Student: The target is the bacterial potassium binding protein Kbp: MGLFSFIQDAGAKLFGSDDPAEVSAKIKSHLEEQLLGLHQLEADYHPETKTVILTGIAPDLPASEKAALAAGNVSGVKHVDNRLKLLVQVAAEAAARREAAEAEGGAPSAAENAEAAAATESRFHDVVKGDTLSAIAKQYYGDANQYNKIFEANKPMLTDPNKIYPGQKLRIPD

The starting minibinder is: GDEEFAERFIEAFRRNGDPDAVAEDYREFMERYGARRLRRFLIRATRRYYRERGFSEESIEKRERQFRSFIQLIEIILQ

This is the structural model for those sequences.
């Protein structure tokens, strides 16, 4: 889960209407086209705050982050409230419920000792005028030659390593 | 039988990934055939579904993440 902020007038132009239901449907379709492995996806656009609320299940943290960026790098979206659950979280919740049910007459619940699988959150970069992936790689890794690492971390939203735009938010993997 | 279940699995997957729609049937087949055999069967059936509709092997590979994670979700629900 997490709140992301975006530059409102940058990004893909997916809608020309103020109808929240139409905008929500277009953002949902936009995310479905990314083939990120999301399940039970809902996108709920709130025009007063220009916020998209994402709910559903993502297979892992990178997929969840890519979903938030794909939704937020859309013209007219200022915030993404990412409420996607990860499969490991769903599994941990299911295990905790099972362990609680089994603990009523037995040994201490193993669910109390379960740790969420830790995934390293990405750093994020807002593209400014004049940025290239190579320059961003130099800034974050000290090595311009690692630009492809950034490109791969932002696929399929990015289709060309030479095509980024001011105001676009990018994942910077470790 | 098996093919009718595969069709319902694929339909549930395509309808926004609703695991509850197939959970009881999945449990029955998992108990009968075992989880590994069932997963392999469903993956093959889903790949065939896309192939018959003209999707390239490359496109099917890109989509495979989605139906594999859907299987995982169903198995989690059945826990």

Tutor: All structures and effects here come from a prediction model, and real binding may differ.

Student: Does changing the binder's Arg63 to His and Arg65 to Gly make it stickier?

Tutor: No, it is predicted to be less sticky. In the binder's fourth helix, Arg65 forms a salt bridge with the target's Asp60, while Arg63 grazes its Leu35. Glycine cannot pair charges and tends to loosen helices, but the candidate has no reliable placement, and neither substitution can be singled out.

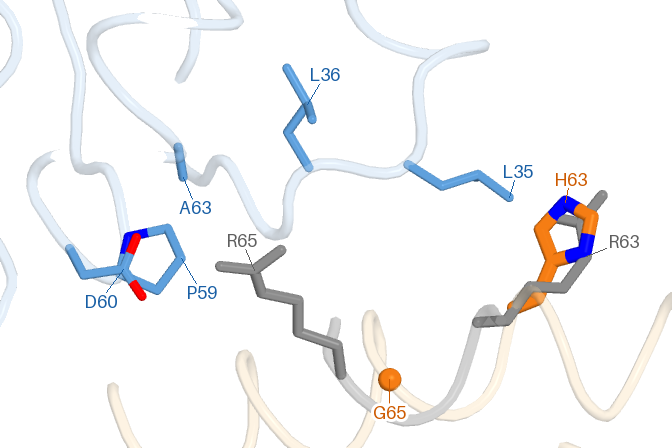
Arg63 to His and Arg65 to Gly near the target's Leu35 and Asp60, with old side chains gray, new ones orange and target residues blue. Here and below, any dashes link polar atoms that lie close in one sampled model; some don't hold up in repeat predictions, and the text doesn't count them.

Student: Does Gln66 to Asn bind more tightly than the baseline, our best design so far?

Tutor: Yes, more tightly in the model, so it becomes the baseline. Both residues rest against the target's Leu35 and Gly37, but asparagine adds a hydrogen bond to Gly37's backbone. The shorter amide probably suits that loop better.

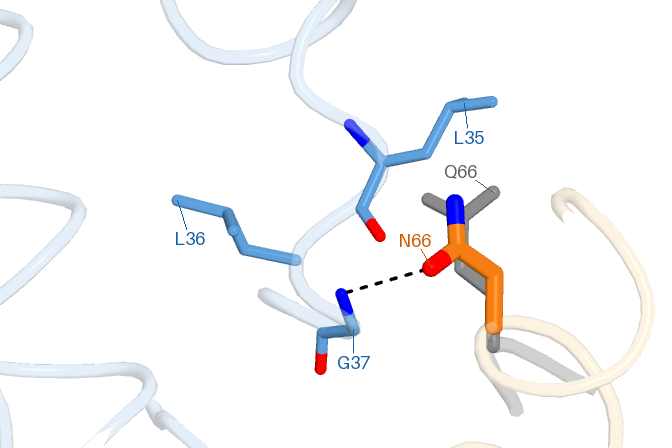
Gln66 to Asn beside the target's Leu35 and Gly37.

Student: Does binding survive Arg63 to Phe with Phe70 to Leu?

Tutor: No, predicted binding weakens sharply. In the baseline, Arg63 leans on the target's Leu35, and Phe70 meets its His39 through packing and a backbone hydrogen bond. The model cannot settle on a docked arrangement for the candidate, so the new contacts are unknown.

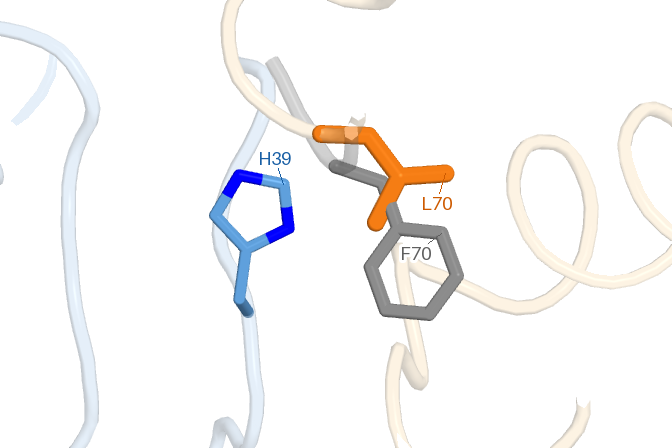
Phe70 to Leu by the target's His39.

Student: Do Phe70 to Leu and Leu73 to Glu make it stickier?

Tutor: No, it is expected to be far less sticky. Leu73 nestles among the target's His39, Ile57 and Leu87, a largely nonpolar patch where a charge would plausibly be costly. But Phe70 changes too, and again the docking is uncertain.

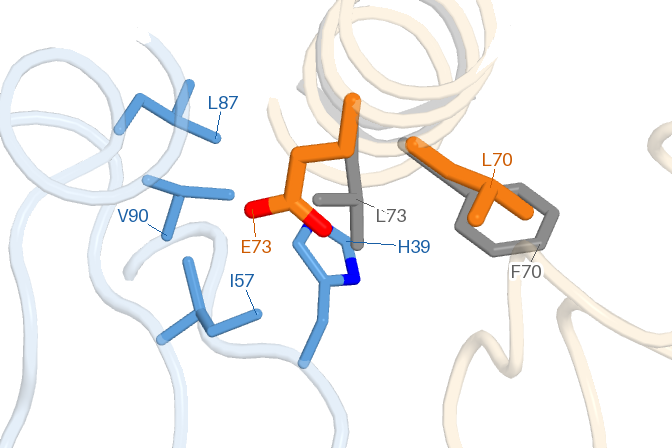
Leu73 to Glu and Phe70 to Leu, overlaid on the earlier pose, near the target's His39, Ile57 and Leu87.

Student: Does Ser69 to Val bind more tightly?

Tutor: No, about as tightly in the prediction, and the baseline stays. Serine hydrogen-bonds to the target's His39 and Gly37 backbone, whereas valine presses against His39 and Pro59. Binder residues 70 and 73 also lose contacts with His39. The new nonpolar packing may roughly repay those losses.

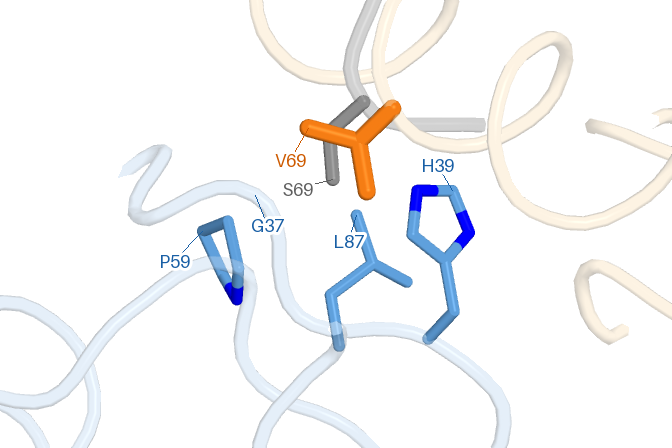
Ser69 to Val among the target's Gly37, His39 and Pro59.

Student: Does binding survive Asn16 to Phe?

Tutor: No, computed binding falls steeply. From a binder loop, Asn16 lies against the target's Gln40, pairs backbone to backbone with it, and hydrogen-bonds to Glu42 and Leu41's backbone. Phenylalanine makes no lasting contact, suggesting that this spot needs a compact polar group.

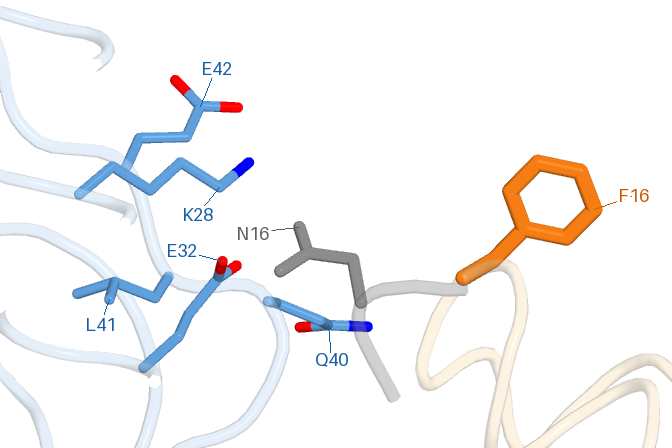
Asn16 to Phe near the target's Gln40, Leu41 and Glu42.

Student: Do Lys62 to Arg and Leu73 to Tyr make it stickier?

Tutor: Yes, stickier by prediction, and both enter the baseline. Tyrosine keeps leucine's contacts with the target's His39, Ile57 and Leu87, and adds packing and a hydrogen bond with Gln40. A ring with a polar tip suits a greasy patch with a polar edge. Residue 62 only skims the target's Leu35 either way, so tyrosine is the likelier contributor, though it is not tested alone.

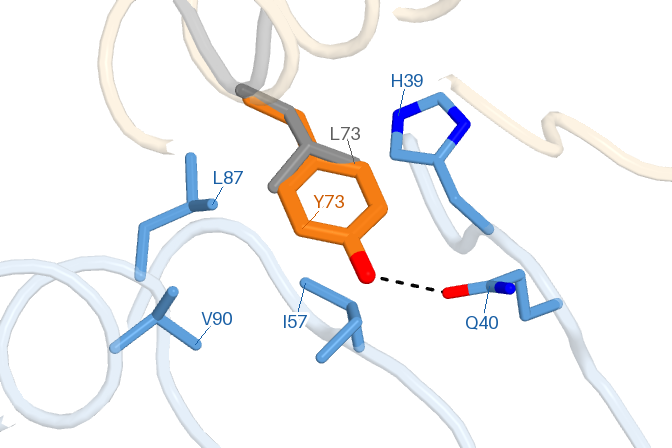
Leu73 to Tyr among the target's His39, Gln40, Ile57 and Leu87.

Student: Does Phe70 to Leu on its own bind more tightly?

Tutor: No, much less tightly in the model. Leucine still touches the target's His39, and the binder's Ser69 gains a backbone hydrogen bond there. However, its Gln72 loses the target's Leu87, and Tyr73 stops packing against Gln40. Phenylalanine's ring may help seat the whole helix.

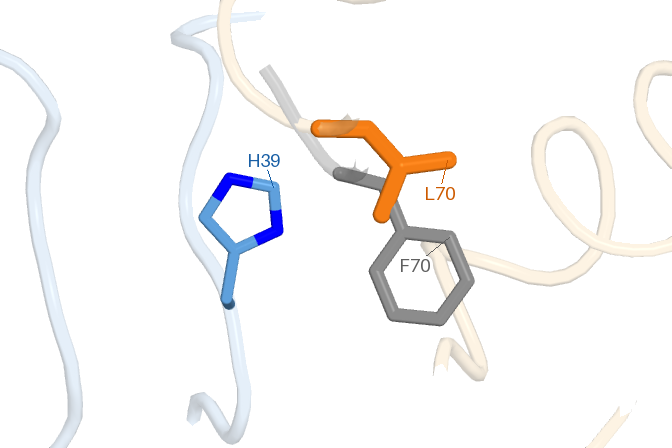
Phe70 to Leu against the target's His39.

Student: Does binding survive Asp18 to Lys with Ser69 to Val?

Tutor: No, it is predicted to weaken. Valine again trades hydrogen bonding to the target's His39 for packing with His39 and Pro59, and other contacts around His39 reshuffle. In the binder loop, Lys18 brushes the target's Gln40, as aspartate does, and also Glu42. Valine's earlier neutrality casts suspicion on lysine, but the baseline has changed since.

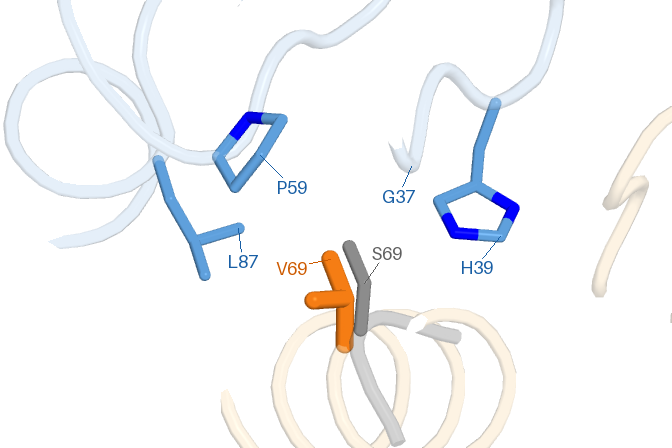
Ser69 to Val near the target's His39 and Pro59.

Student: Do Asn16 to Gln and Phe70 to Val make it stickier?

Tutor: No, far less sticky, the model suggests. Glutamine gives up asparagine's hold on the target's Gln40 and merely grazes Lys28, so an amide alone may not suffice. Valine still meets His39, but the binder's Tyr73 lets go of Gln40 and its Asn66 slips off Gly37. Either substitution could be responsible.

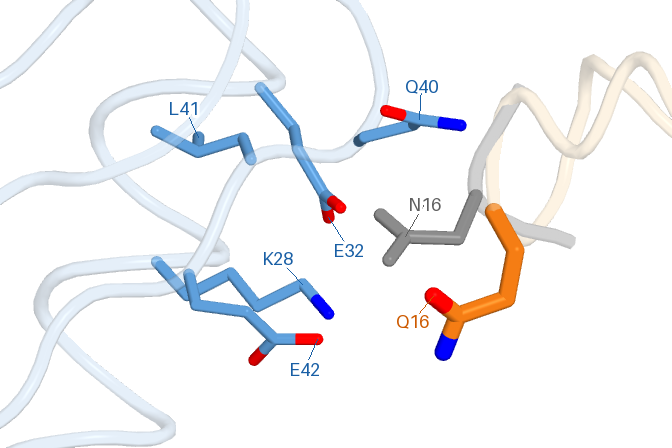
Asn16 to Gln near the target's Lys28 and Gln40.

Student: Does Phe55 to Tyr bind more tightly?

Tutor: No, computed binding is about the same, so the baseline stands. Neither ring in this binder loop stays in touch with the target, leaving the added hydroxyl no evident partner there.

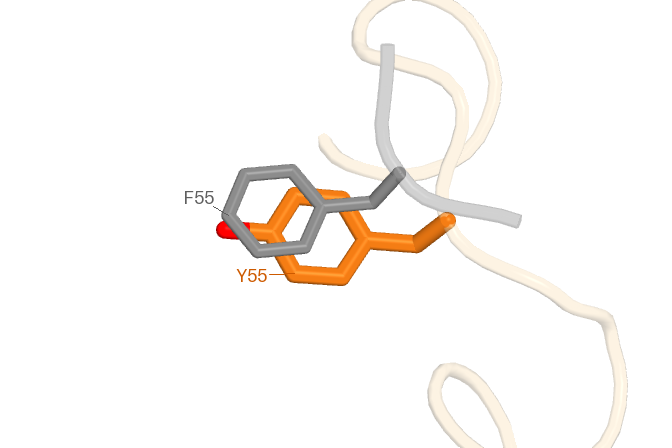
Phe55 to Tyr, with no target residue close enough to draw.

Student: Does binding survive Glu7 to Arg with Phe55 to Lys?

Tutor: Yes, and it is predicted to improve, so both are carried forward. Neither position 7, in the first helix, nor position 55 holds a steady target contact before or after, though the binder's Asn16 gains packing with the target's Leu41. Added positive charge might suit this acidic target, but the contacts do not really explain the gain.

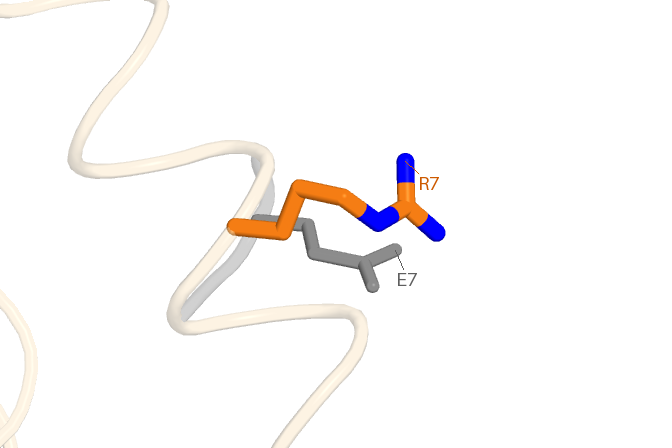
Glu7 to Arg, with no target residue near enough to show.

Student: Do Asp18 to Ser and Tyr73 to Trp make it stickier?

Tutor: No, it is expected to be less sticky. Tryptophan covers the same target residues as tyrosine but lacks the hydrogen bond to Gln40. Residue 18 stays marginal, while the binder's Pro19 leaves Gln40 and its Asn16 swaps backbone pairing for other hydrogen bonds. The missing hydroxyl may matter, although serine could contribute.

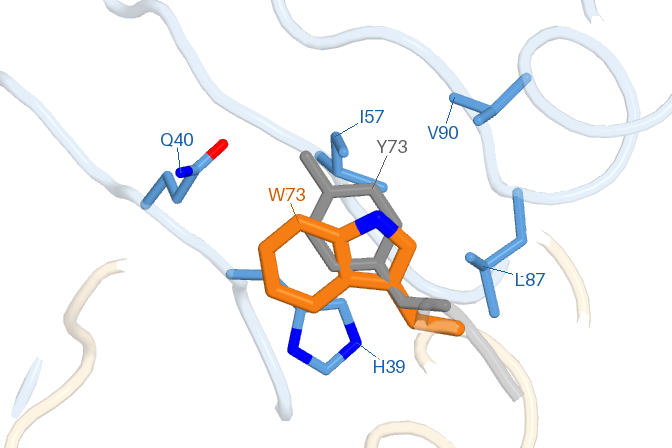
Tyr73 to Trp among the target's His39, Gln40, Ile57 and Leu87.

Student: Does Asp18 to Asn with Asn66 to Leu bind more tightly?

Tutor: No, far less tightly by prediction, even though Asn18 sits more snugly on the target's Gln40. Asn66 now hydrogen-bonds to the target's Leu35 backbone. Leucine lies against Leu35 and Gly37 without that bond, and the binder's Arg63 loses Leu35. I suspect the lost polar anchor, but the substitutions are not separated.

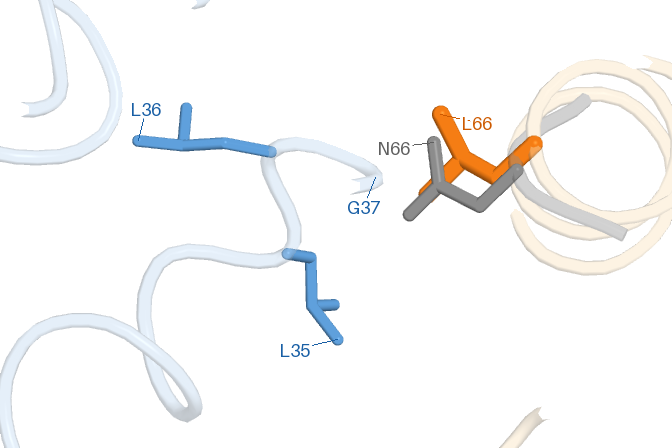
Asn66 to Leu beside the target's Leu35 and Gly37.

Student: Does binding survive Pro19 to Ala with Arg63 to Lys?

Tutor: No, modelled binding weakens greatly. Alanine loses proline's contact with the target's Gln40, and lysine only skims Leu35, where arginine rests firmly. New contacts elsewhere, with the target's Leu35, His39 and Arg98, apparently do not compensate. Proline's rigidity and arginine's broad tip could both matter.

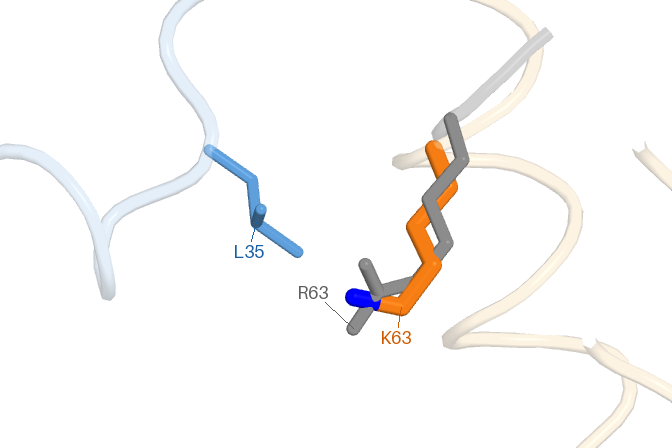
Arg63 to Lys near the target's Leu35.

Student: Does Pro19 to Ile make it stickier?

Tutor: No, less sticky in the model. Isoleucine hardly reaches the target's Gln40. The binder's Asn16 also loses its backbone pairing with Gln40 and its packing with Leu41, and Tyr73 loses its hydrogen bond. Proline probably shapes the loop for these contacts.

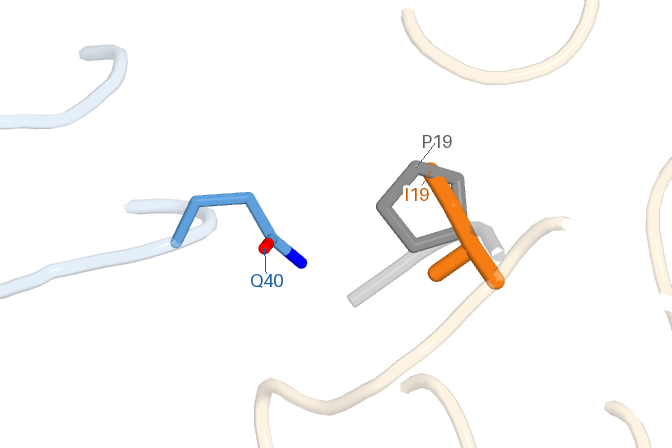
Pro19 to Ile near the target's Gln40.

Student: Does Gly17 to Ser with Phe70 to Tyr bind more tightly?

Tutor: No, it is predicted to bind less tightly. Tyrosine still lies against the target's His39, while residue 17 loses its faint contact there. Asn16's backbone pairing and Leu41 packing disappear again, as does Tyr73's hydrogen bond, although Asn16 finds another bond to Gln40. Serine may distort the loop, or the hydroxyl at 70 may fit poorly.

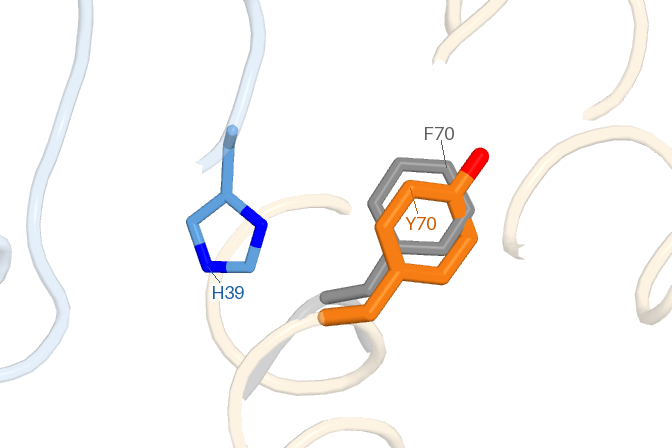
Phe70 to Tyr beside the target's His39.

Student: Which design is best overall?

Tutor: The one carrying Glu7 to Arg, Phe55 to Lys, Lys62 to Arg, Gln66 to Asn and Leu73 to Tyr. It is predicted to bind far better than the start, with a confidently modelled interface.

Its sequence is: GDEEFARRFIEAFRRNGDPDAVAEDYREFMERYGARRLRRFLIRATRRYYRERGKSEESIERRERNFRSFIQYIEIILQ

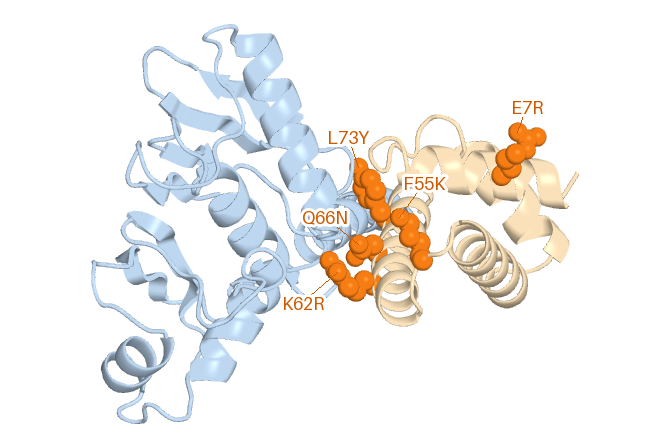
The final complex, with the target pale blue, the binder pale orange and side chains that differ from the start as orange spheres.

Student: What does this target want from a binder?

Tutor: The predictions favor gripping the target's Leu35 to Leu41 loop with both a helix and a loop. On the binder's helix, they favor a short amide at 66 for backbone hydrogen bonding, phenylalanine at 70 against His39, and tyrosine at 73 spanning Ile57, Leu87 and Gln40. Arg62 and Arg63 lean on the target's Leu35, Gln72 meets Leu87, and nonpolar Ile76 covers Leu87, Val90 and Ala91. Position 69 accepts serine or, in one setting, valine.

In the binder's loop, they favor compact, polar Asn16 and rigid Pro19 at the target's Gln40. Away from the interface, positive residues at 7 and 55 help as a pair. The predictions argue against bulk at 16, replacing Pro19 and losing the ring at 70. Less certainly, since other substitutions accompany them, they disfavor a nonpolar residue at 66, glutamate or tryptophan at 73, and replacing Arg63.